Student: The target is a multi-ubiquitin domain-containing protein from an unclassified Nocardioides: MTATATEKHTDDNDNNGNKGHPTKTFTLIINTRKTDWNKEQISYEDLVQIRFPGKVLDETEEVTIAYTRGPKENREGSLTAGRSVYVKNQMTFDVYLTIRS

The starting binder is an antibody Fv: VH: EVQLQESGPSLVKPSQTLSLTCSVTGDSVTSTPWSWIRKFPGNKLEYMGYIDWNGSTFYHPSLKSRISITRDTSKNQYYLQLNSVTTEDTATYYCARFPFDYWGQGTSVTVSS VL: DIVLTQSPATLSVTPGDSVSLSCRASQSVGILLHWYQQKSHESPRLLIKYADILMSGIPSRFSGSGSGTDFTLSINSVETEDFGMYFCQQLDSLPHTFGGGTKLEIK

This is the structural model for those sequences.
Amino acid sequence: MTATATEKHTDDNDNNGNKGHPTKTFTLIINTRKTDWNKEQISYEDLVQIRFPGKVLDETEEVTIAYTRGPKENREGSLTAGRSVYVKNQMTFDVYLTIRS
Amino acid sequence: EVQLQESGPSLVKPSQTLSLTCSVTGDSVTSTPWSWIRKFPGNKLEYMGYIDWNGSTFYHPSLKSRISITRDTSKNQYYLQLNSVTTEDTATYYCARFPFDYWGQGTSVTVSS
Amino acid sequence: DIVLTQSPATLSVTPGDSVSLSCRASQSVGILLHWYQQKSHESPRLLIKYADILMSGIPSRFSGSGSGTDFTLSINSVETEDFGMYFCQQLDSLPHTFGGGTKLEIK
């Protein structure tokens, strides 16, 4: 059966409405740089590696992540180690490395 | 609290090198891109460039032959060097960090004979 | 380089007036536009990031709107401490250019 019998147009590029499409892609803004992302969530650890490729944090280092323009589940806030947030097109992330004394 | 403070000469002669220091407390100069921005007479702002966590830099194309941005992580300072200045380089120079939530107070530099 | 054109160059108002300041980009910058206030003898102060996100500690009478090429900073009921220069900055491409500014002055 083609999509004509069961297809409901739920996707006007609203990323929450495109169920069952295998190649859903979001454009995320990480420190003003555009990054394509193909998952519904992004983790703290993902963002650290995108911003600081190849970096391994030592015990004096901490990464702070602030996000805005997120979906309704997480519109804005802080993302901490071991956590993830749902994504949306043009969601913005400010990622900094700090040294703890 | 993050604080930035510019220091350096207030008067530089044409053809000399302008050297400025940004001293940072409350954050590391490797945390995010650290930038230099200047304001000309007449309130025109120009983004000059940055140095990033891994030492990579960006320089405004019009300045690229004359500008250097460096840092000393042990002193938590970063630096602007602008070679071969002319009177057109007369400006207030600011240091600032991404996402531009903190700026230094600015230092006025006059290029004059 | 992306050119940002701010208008008007000067805006003379009485405290209590509501105003809108325009910033127009020569090409789309998406939402990657910041707004700053700069008073005499001070450094720039970030008011709005990413077109419409009000920074912590900035009074709620300030708001931002727009995307693409047309952006607006609105001040609802101007107070005497609001007089000074206002700049927009795009962060879509390097160099991160600034607009020429709008001077908000007392009538």

What does the site look like?

Tutor: Every structure and outcome here is a model prediction, not an experimental result. Binder residues are marked heavy or light, numbered sequentially along each chain; the others are the target's.

The site is mostly strands and loops. The target offers I29, T32, F52, Y96 and L97 for packing, alongside basic R33, K34, R51 and R69. Its acidic D94 pairs with light K49 and accepts a hydrogen bond from light Y50. Each variant is built on, and compared with, the best design so far: the incumbent.

Student: How do heavy W53Y and F98W, with light I31P and I53E, alter the interaction?

Tutor: It is predicted to be greatly diminished. The smaller heavy Y53 keeps target F52 but loses K55, and light P31 keeps target R69 but loses I29. Heavy W98 trades target T32 for Y96, while light E53 adds a hydrogen bond to target T68. Lost packing may outweigh the gains, though no replacement is isolated.

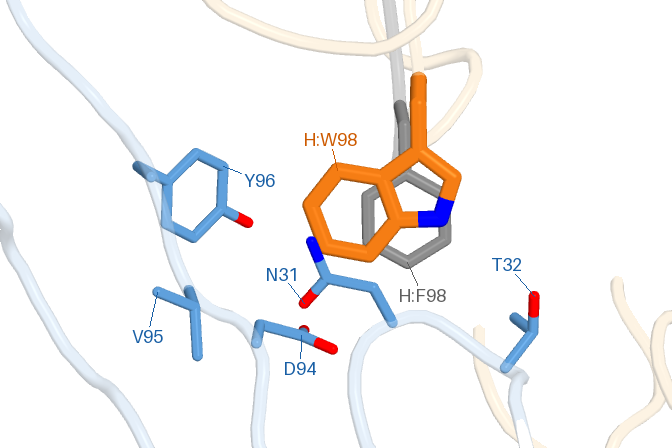
Heavy F98W near target N31, T32, D94 and Y96, with the old side chain gray, the new one orange and target residues blue. Dashes in these pictures mark polar contacts in a single prediction; the description keeps to bonds found in a majority of the models.

Student: Is the binder improved by heavy P99L with light Y50F?

Tutor: It appears not; predicted binding worsens sharply. Heavy L99, in CDR-H3, shifts from target Y96 to N31 and D94. Light F50, in CDR-L2, keeps a backbone hydrogen bond to target R69 but lacks the hydroxyl that bonds to D94. Either replacement could be responsible.

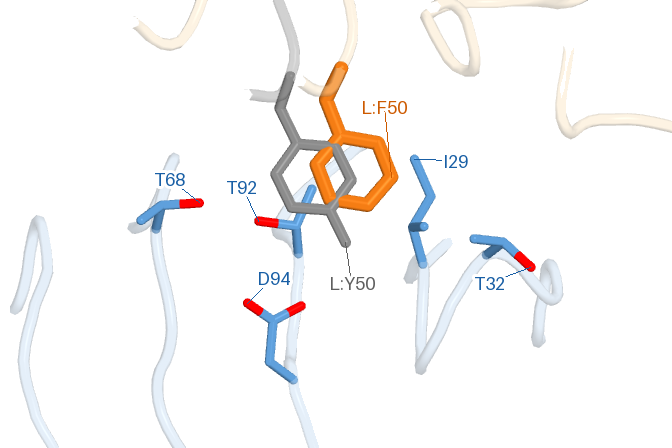
Light Y50F with target T32, T92 and D94.

Student: Your verdict on heavy D27L and S28I with light L32F and L91E: help, hindrance or neither?

Tutor: A major predicted hindrance. No reliable binding arrangement emerges, so there are no new contacts to read. In the incumbent, heavy D27 grazes target L97 and T98, heavy S28 meets I99, and light L32 and L91 rest on I29 and T32. Added bulk or charge might disrupt that fit.

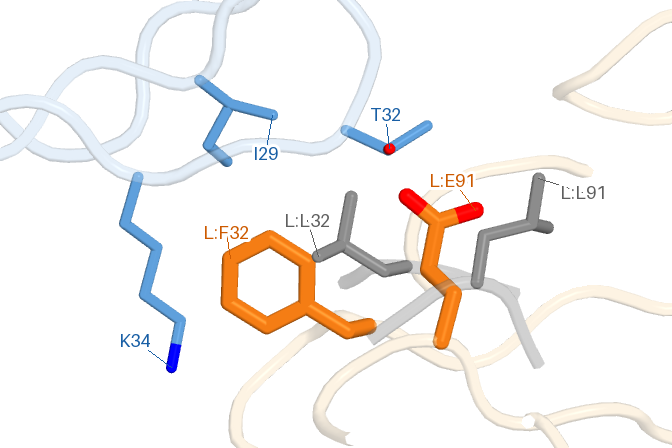
Light L32F and L91E with target I29, T32 and K34.

Student: What follows from light D52N and D92V?

Tutor: Decline, predicted to be steep. These aspartates form salt bridges with target R69 and K34 respectively, which neutral side chains cannot do. Lost charge pairing is a plausible cause, but the variant cannot be placed with confidence.

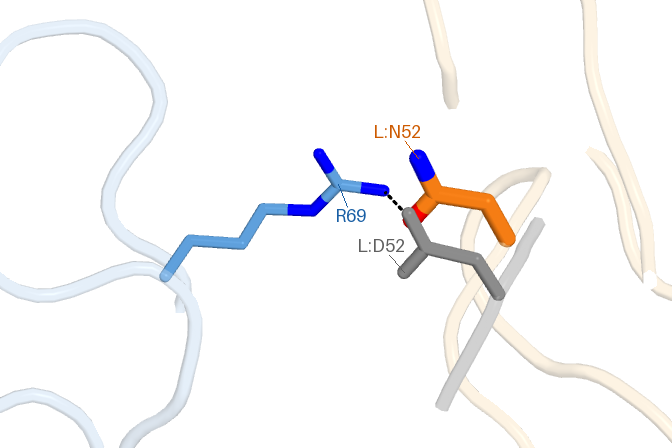
Light D52N beside target R69.

Student: What about heavy T30I with P99L? Worth it?

Tutor: Probably, yes. A gain in binding is predicted, and this becomes the incumbent. Heavy position 30 only brushes target L97, before and after. Heavy L99 packs against target D94 where proline meets Y96, and heavy Y50 gains a hydrogen bond to target R33. Leucine's reach may help, but the pair shares the credit.

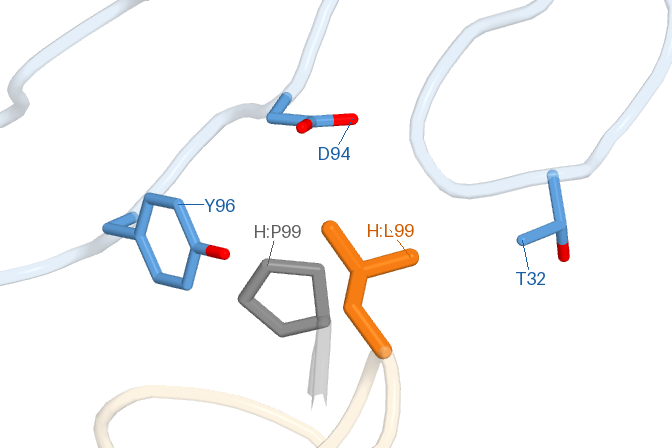
Heavy P99L with target T32, D94 and Y96.

Student: Which direction does binding move with light Y50F alone?

Tutor: Far downward, in the prediction. The ring still meets target T92, but the hydrogen bonds to D94 and R69 go, as does heavy Y50's to R33. Only a hydroxyl is removed, so it seems to anchor this region. That may also explain the earlier decline alongside heavy P99L.

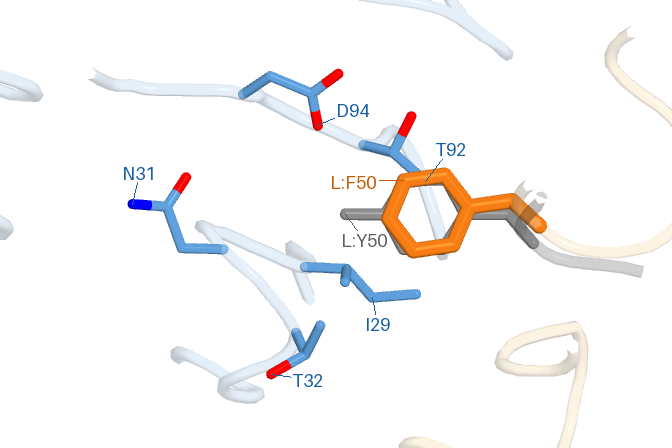
Light Y50F among target I29, T32, T92 and D94.

Student: How does light I31E alter the interaction?

Tutor: The modelled interaction is much diminished. This CDR-L1 isoleucine lies against target I29, R69 and Q90. Glutamate makes a salt bridge with R69 but abandons the others, and light L32 loses target T32. Nonpolar coverage seems worth more here than a charge pair.

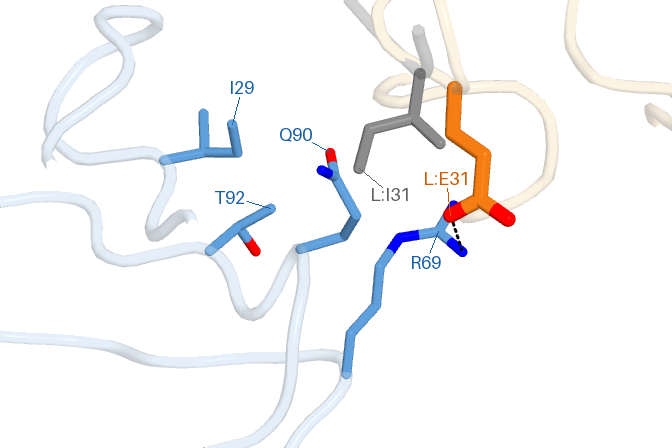
Light I31E with target I29, R69 and Q90.

Student: Is the binder improved by light Y50H?

Tutor: It appears not; predicted binding worsens. Histidine retains the packing on target T92 and the backbone hydrogen bond to R69, perhaps why it costs less than phenylalanine. But the shorter side chain misses the bond to D94, and heavy F98 loses target N31.

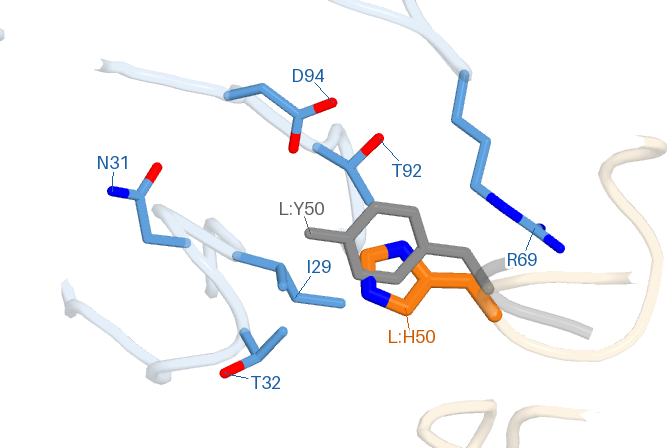
Light Y50H with target R69, T92 and D94.

Student: Is light A51D a help, a hindrance or neither?

Tutor: Neither, really, by prediction, so alanine stays. Aspartate turns a glancing contact with target R69 into a salt bridge. Light D52 already pairs with that arginine, so another acid may add little.

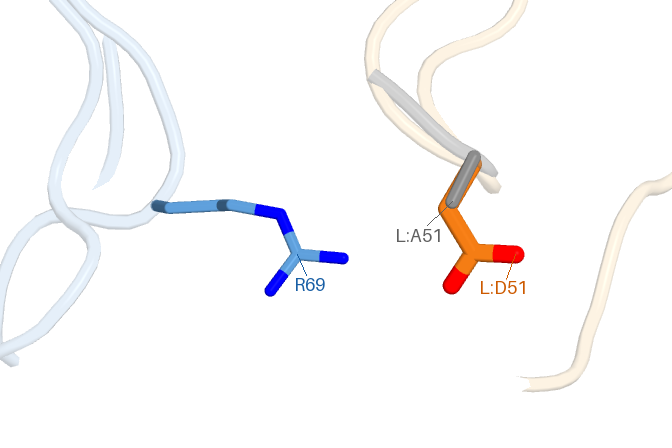
Light A51D beside target R69.

Student: A verdict on heavy S31A with light L91G?

Tutor: Decline, as computed. Heavy A31 still touches target L97 but loses the backbone-to-backbone hydrogen bond, suggesting a shifted loop. Glycine gives up most of light L91's contact with target T32, while heavy L99 moves from D94 to T32. Any of these losses could matter.

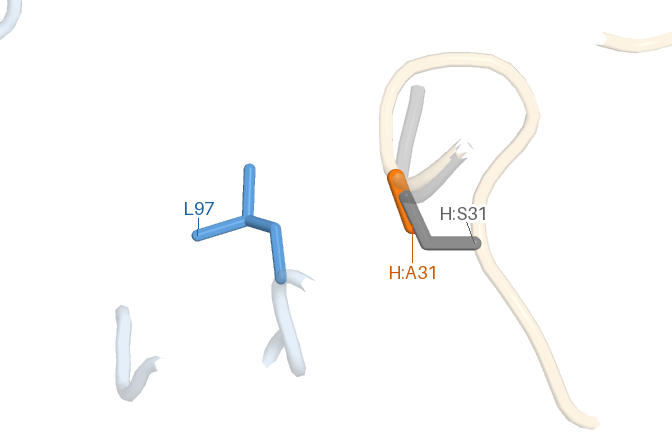
Heavy S31A beside target L97.

Student: Is light L32I worth it?

Tutor: Probably, yes. Binding is predicted to rise, making this the incumbent. Isoleucine keeps target I29 and T32 and also reaches K34, while light Y50 gains a hydrogen bond to the backbone of target T32. The size is unchanged, so branching nearer the backbone may seat the neighbouring residues better.

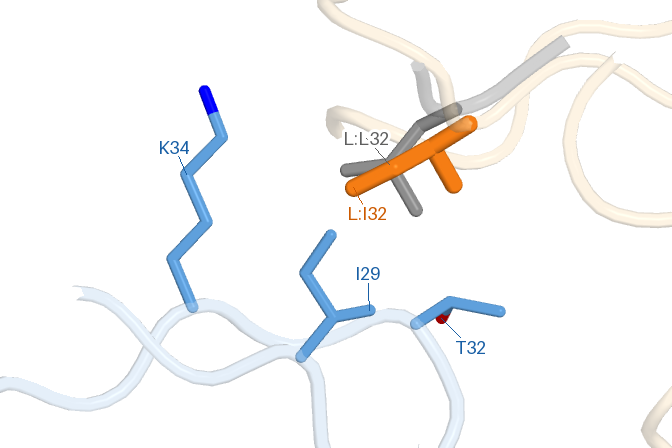
Light L32I with target I29, T32 and K34.

Student: Which way does binding move with heavy V29I and P33E?

Tutor: Nowhere much; the prediction stays flat, and neither is kept. Heavy position 29 makes no lasting contact either way. Heavy E33 forms a salt bridge with target R33, where proline only skims R51. The contacts don't explain why that brings no gain.

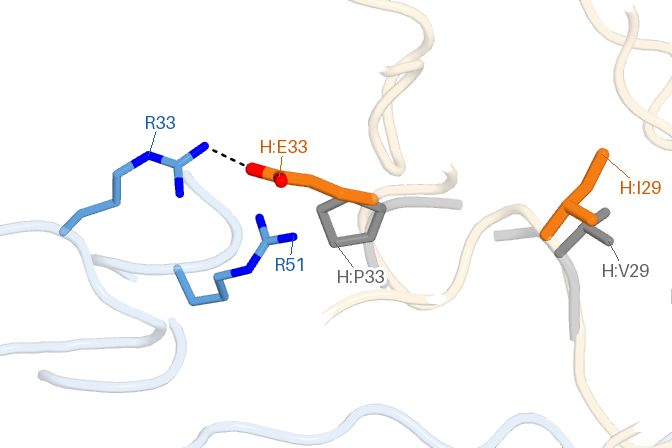
Heavy P33E and V29I with target R33 and R51.

Student: How do heavy P33S and R97T, with light I32F and Y50F, alter the interaction?

Tutor: It is predicted to be severely diminished, with no trustworthy arrangement to inspect. Heavy P33 has little contact to lose, but heavy R97 lies against target Y96, light I32 fits against I29, T32 and K34, and light Y50 bonds to D94. Removing that tyrosine's hydroxyl is already costly alone, so it probably contributes.

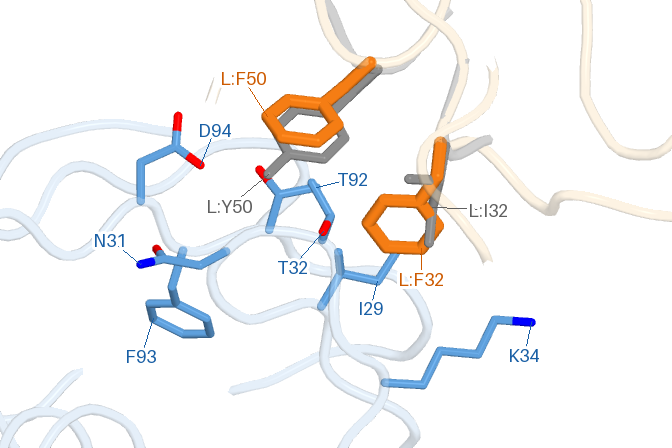
Light Y50F and I32F, laid onto the earlier design's pose, with target I29, T32, K34 and D94.

Student: Is the binder improved by heavy D27L with light I32L?

Tutor: It appears not; expected binding falls a long way. Heavy L27 loses a faint contact with target L97. Light L32 touches the same residues as isoleucine, but light Y50 loses its bond to the target T32 backbone. That supports a positioning role for isoleucine, although heavy D27L may also hurt.

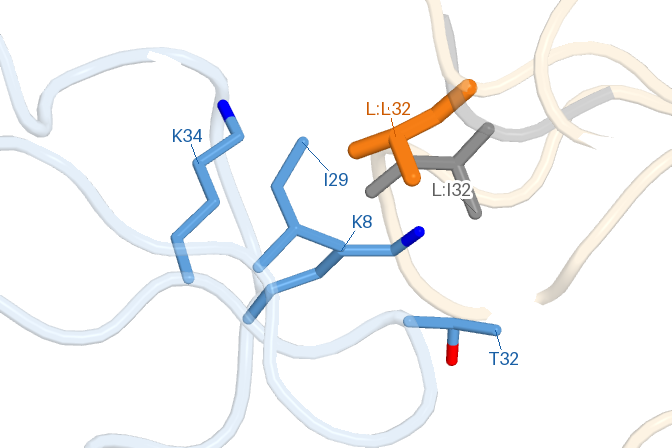
Light I32L with target I29, T32 and K34.

Student: Your verdict on heavy P33E, W34M and F98S with light I53T?

Tutor: A predicted help, and all four enter the incumbent. Heavy E33, in CDR-H1, now pairs with target R51 as well as R33. Heavy position 34 stays off the target, heavy S98 gives up packing on N31 and T32, and light T53 retains little contact with T68. Heavy S28 and S31 also lose packing on target I99 and L97. The charge pairing may outweigh those losses, but heavy P33E brings no gain alongside heavy V29I, so its companions probably matter.

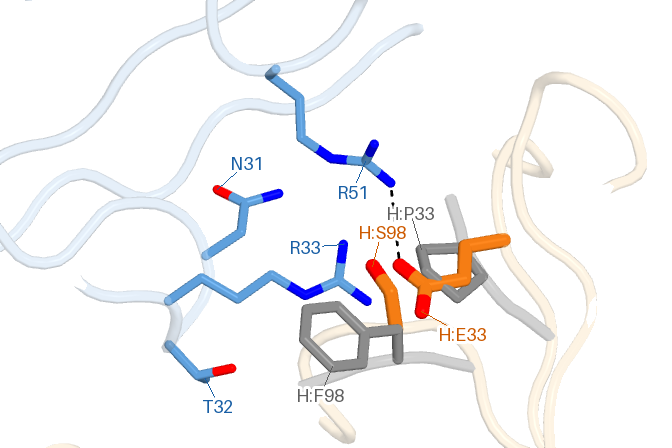
Heavy P33E and F98S with target N31, T32, R33 and R51.

Student: What is the consequence of heavy G26Q with Y50E?

Tutor: None to speak of is predicted, so the incumbent stays. Heavy position 26 remains out of steady contact, and heavy E50 loses tyrosine's slight touch on target R33. Heavy D101 gains a hydrogen bond to target Y96 without evident benefit. An acid near an arginine doesn't guarantee a salt bridge.

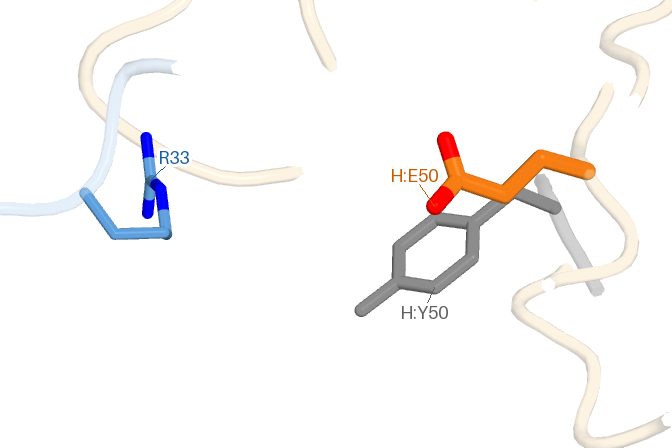
Heavy Y50E near target R33.

Student: How about heavy I30T, T32S, Y50F and L99M? Worth it?

Tutor: Not for binding; little change is expected, and none is kept. Heavy positions 30 and 50 remain marginal. Heavy S32 loosens the contact with target L97, while heavy M99 keeps N31, D94 and Y96 and adds target T32. These effects may be small, or may cancel.

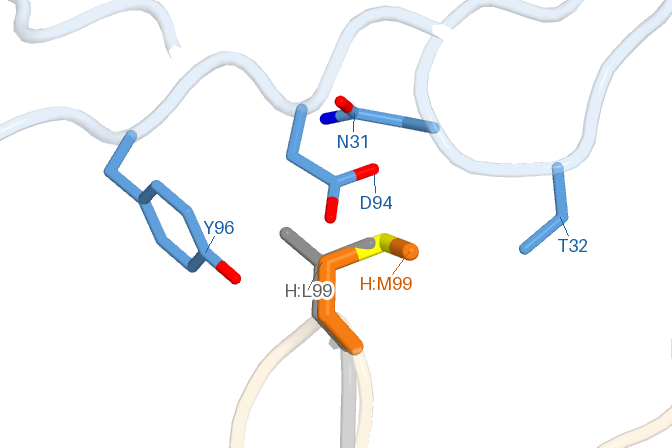
Heavy L99M with target N31, T32, D94 and Y96.

Student: Which design is best overall?

Tutor: The incumbent, carrying heavy T30I, P33E, W34M, F98S and P99L, with light L32I and I53T. It is predicted to bind far better than the start, with a confidently modelled interface: VH: EVQLQESGPSLVKPSQTLSLTCSVTGDSVISTEMSWIRKFPGNKLEYMGYIDWNGSTFYHPSLKSRISITRDTSKNQYYLQLNSVTTEDTATYYCARSLFDYWGQGTSVTVSS VL: DIVLTQSPATLSVTPGDSVSLSCRASQSVGIILHWYQQKSHESPRLLIKYADTLMSGIPSRFSGSGSGTDFTLSINSVETEDFGMYFCQQLDSLPHTFGGGTKLEIK

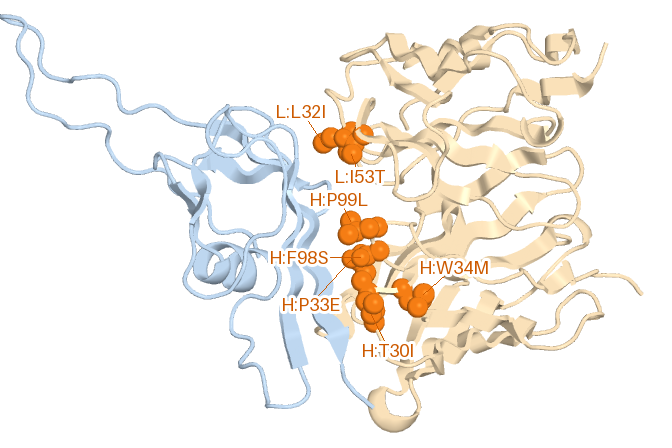
The whole final complex, with the target pale blue, the binder pale orange and side chains that differ from the start as orange spheres.

Student: So what does this target want from a binder?

Tutor: The predictions favor tyrosine at light 50, hydrogen-bonded to target D94 beside the salt bridge from light K49. They favor isoleucine at light 31 and 32, covering the patch around target I29. Those three positions have the clearest evidence, from single replacements.

They also favor acids that reach the target's basic residues: light D52 for R69, light D92 for K34, and heavy E33 and D52 for R33 and R51. Packing completes the modelled interface, with leucine or methionine at heavy 99 over target N31, D94 and Y96, heavy W53 on F52 and K55, heavy R97 on Y96, and light L91 on T32. Heavy T32 rests on target L97, and the heavy V29 backbone bonds to that of I99.

Avoid phenylalanine or histidine at light 50, and trading light I31's packing for charge. Combined replacements also caution against neutralizing light D52 and D92, putting phenylalanine at light 32, or stripping away light L91. Don't count on an extra salt bridge alone to raise predicted affinity.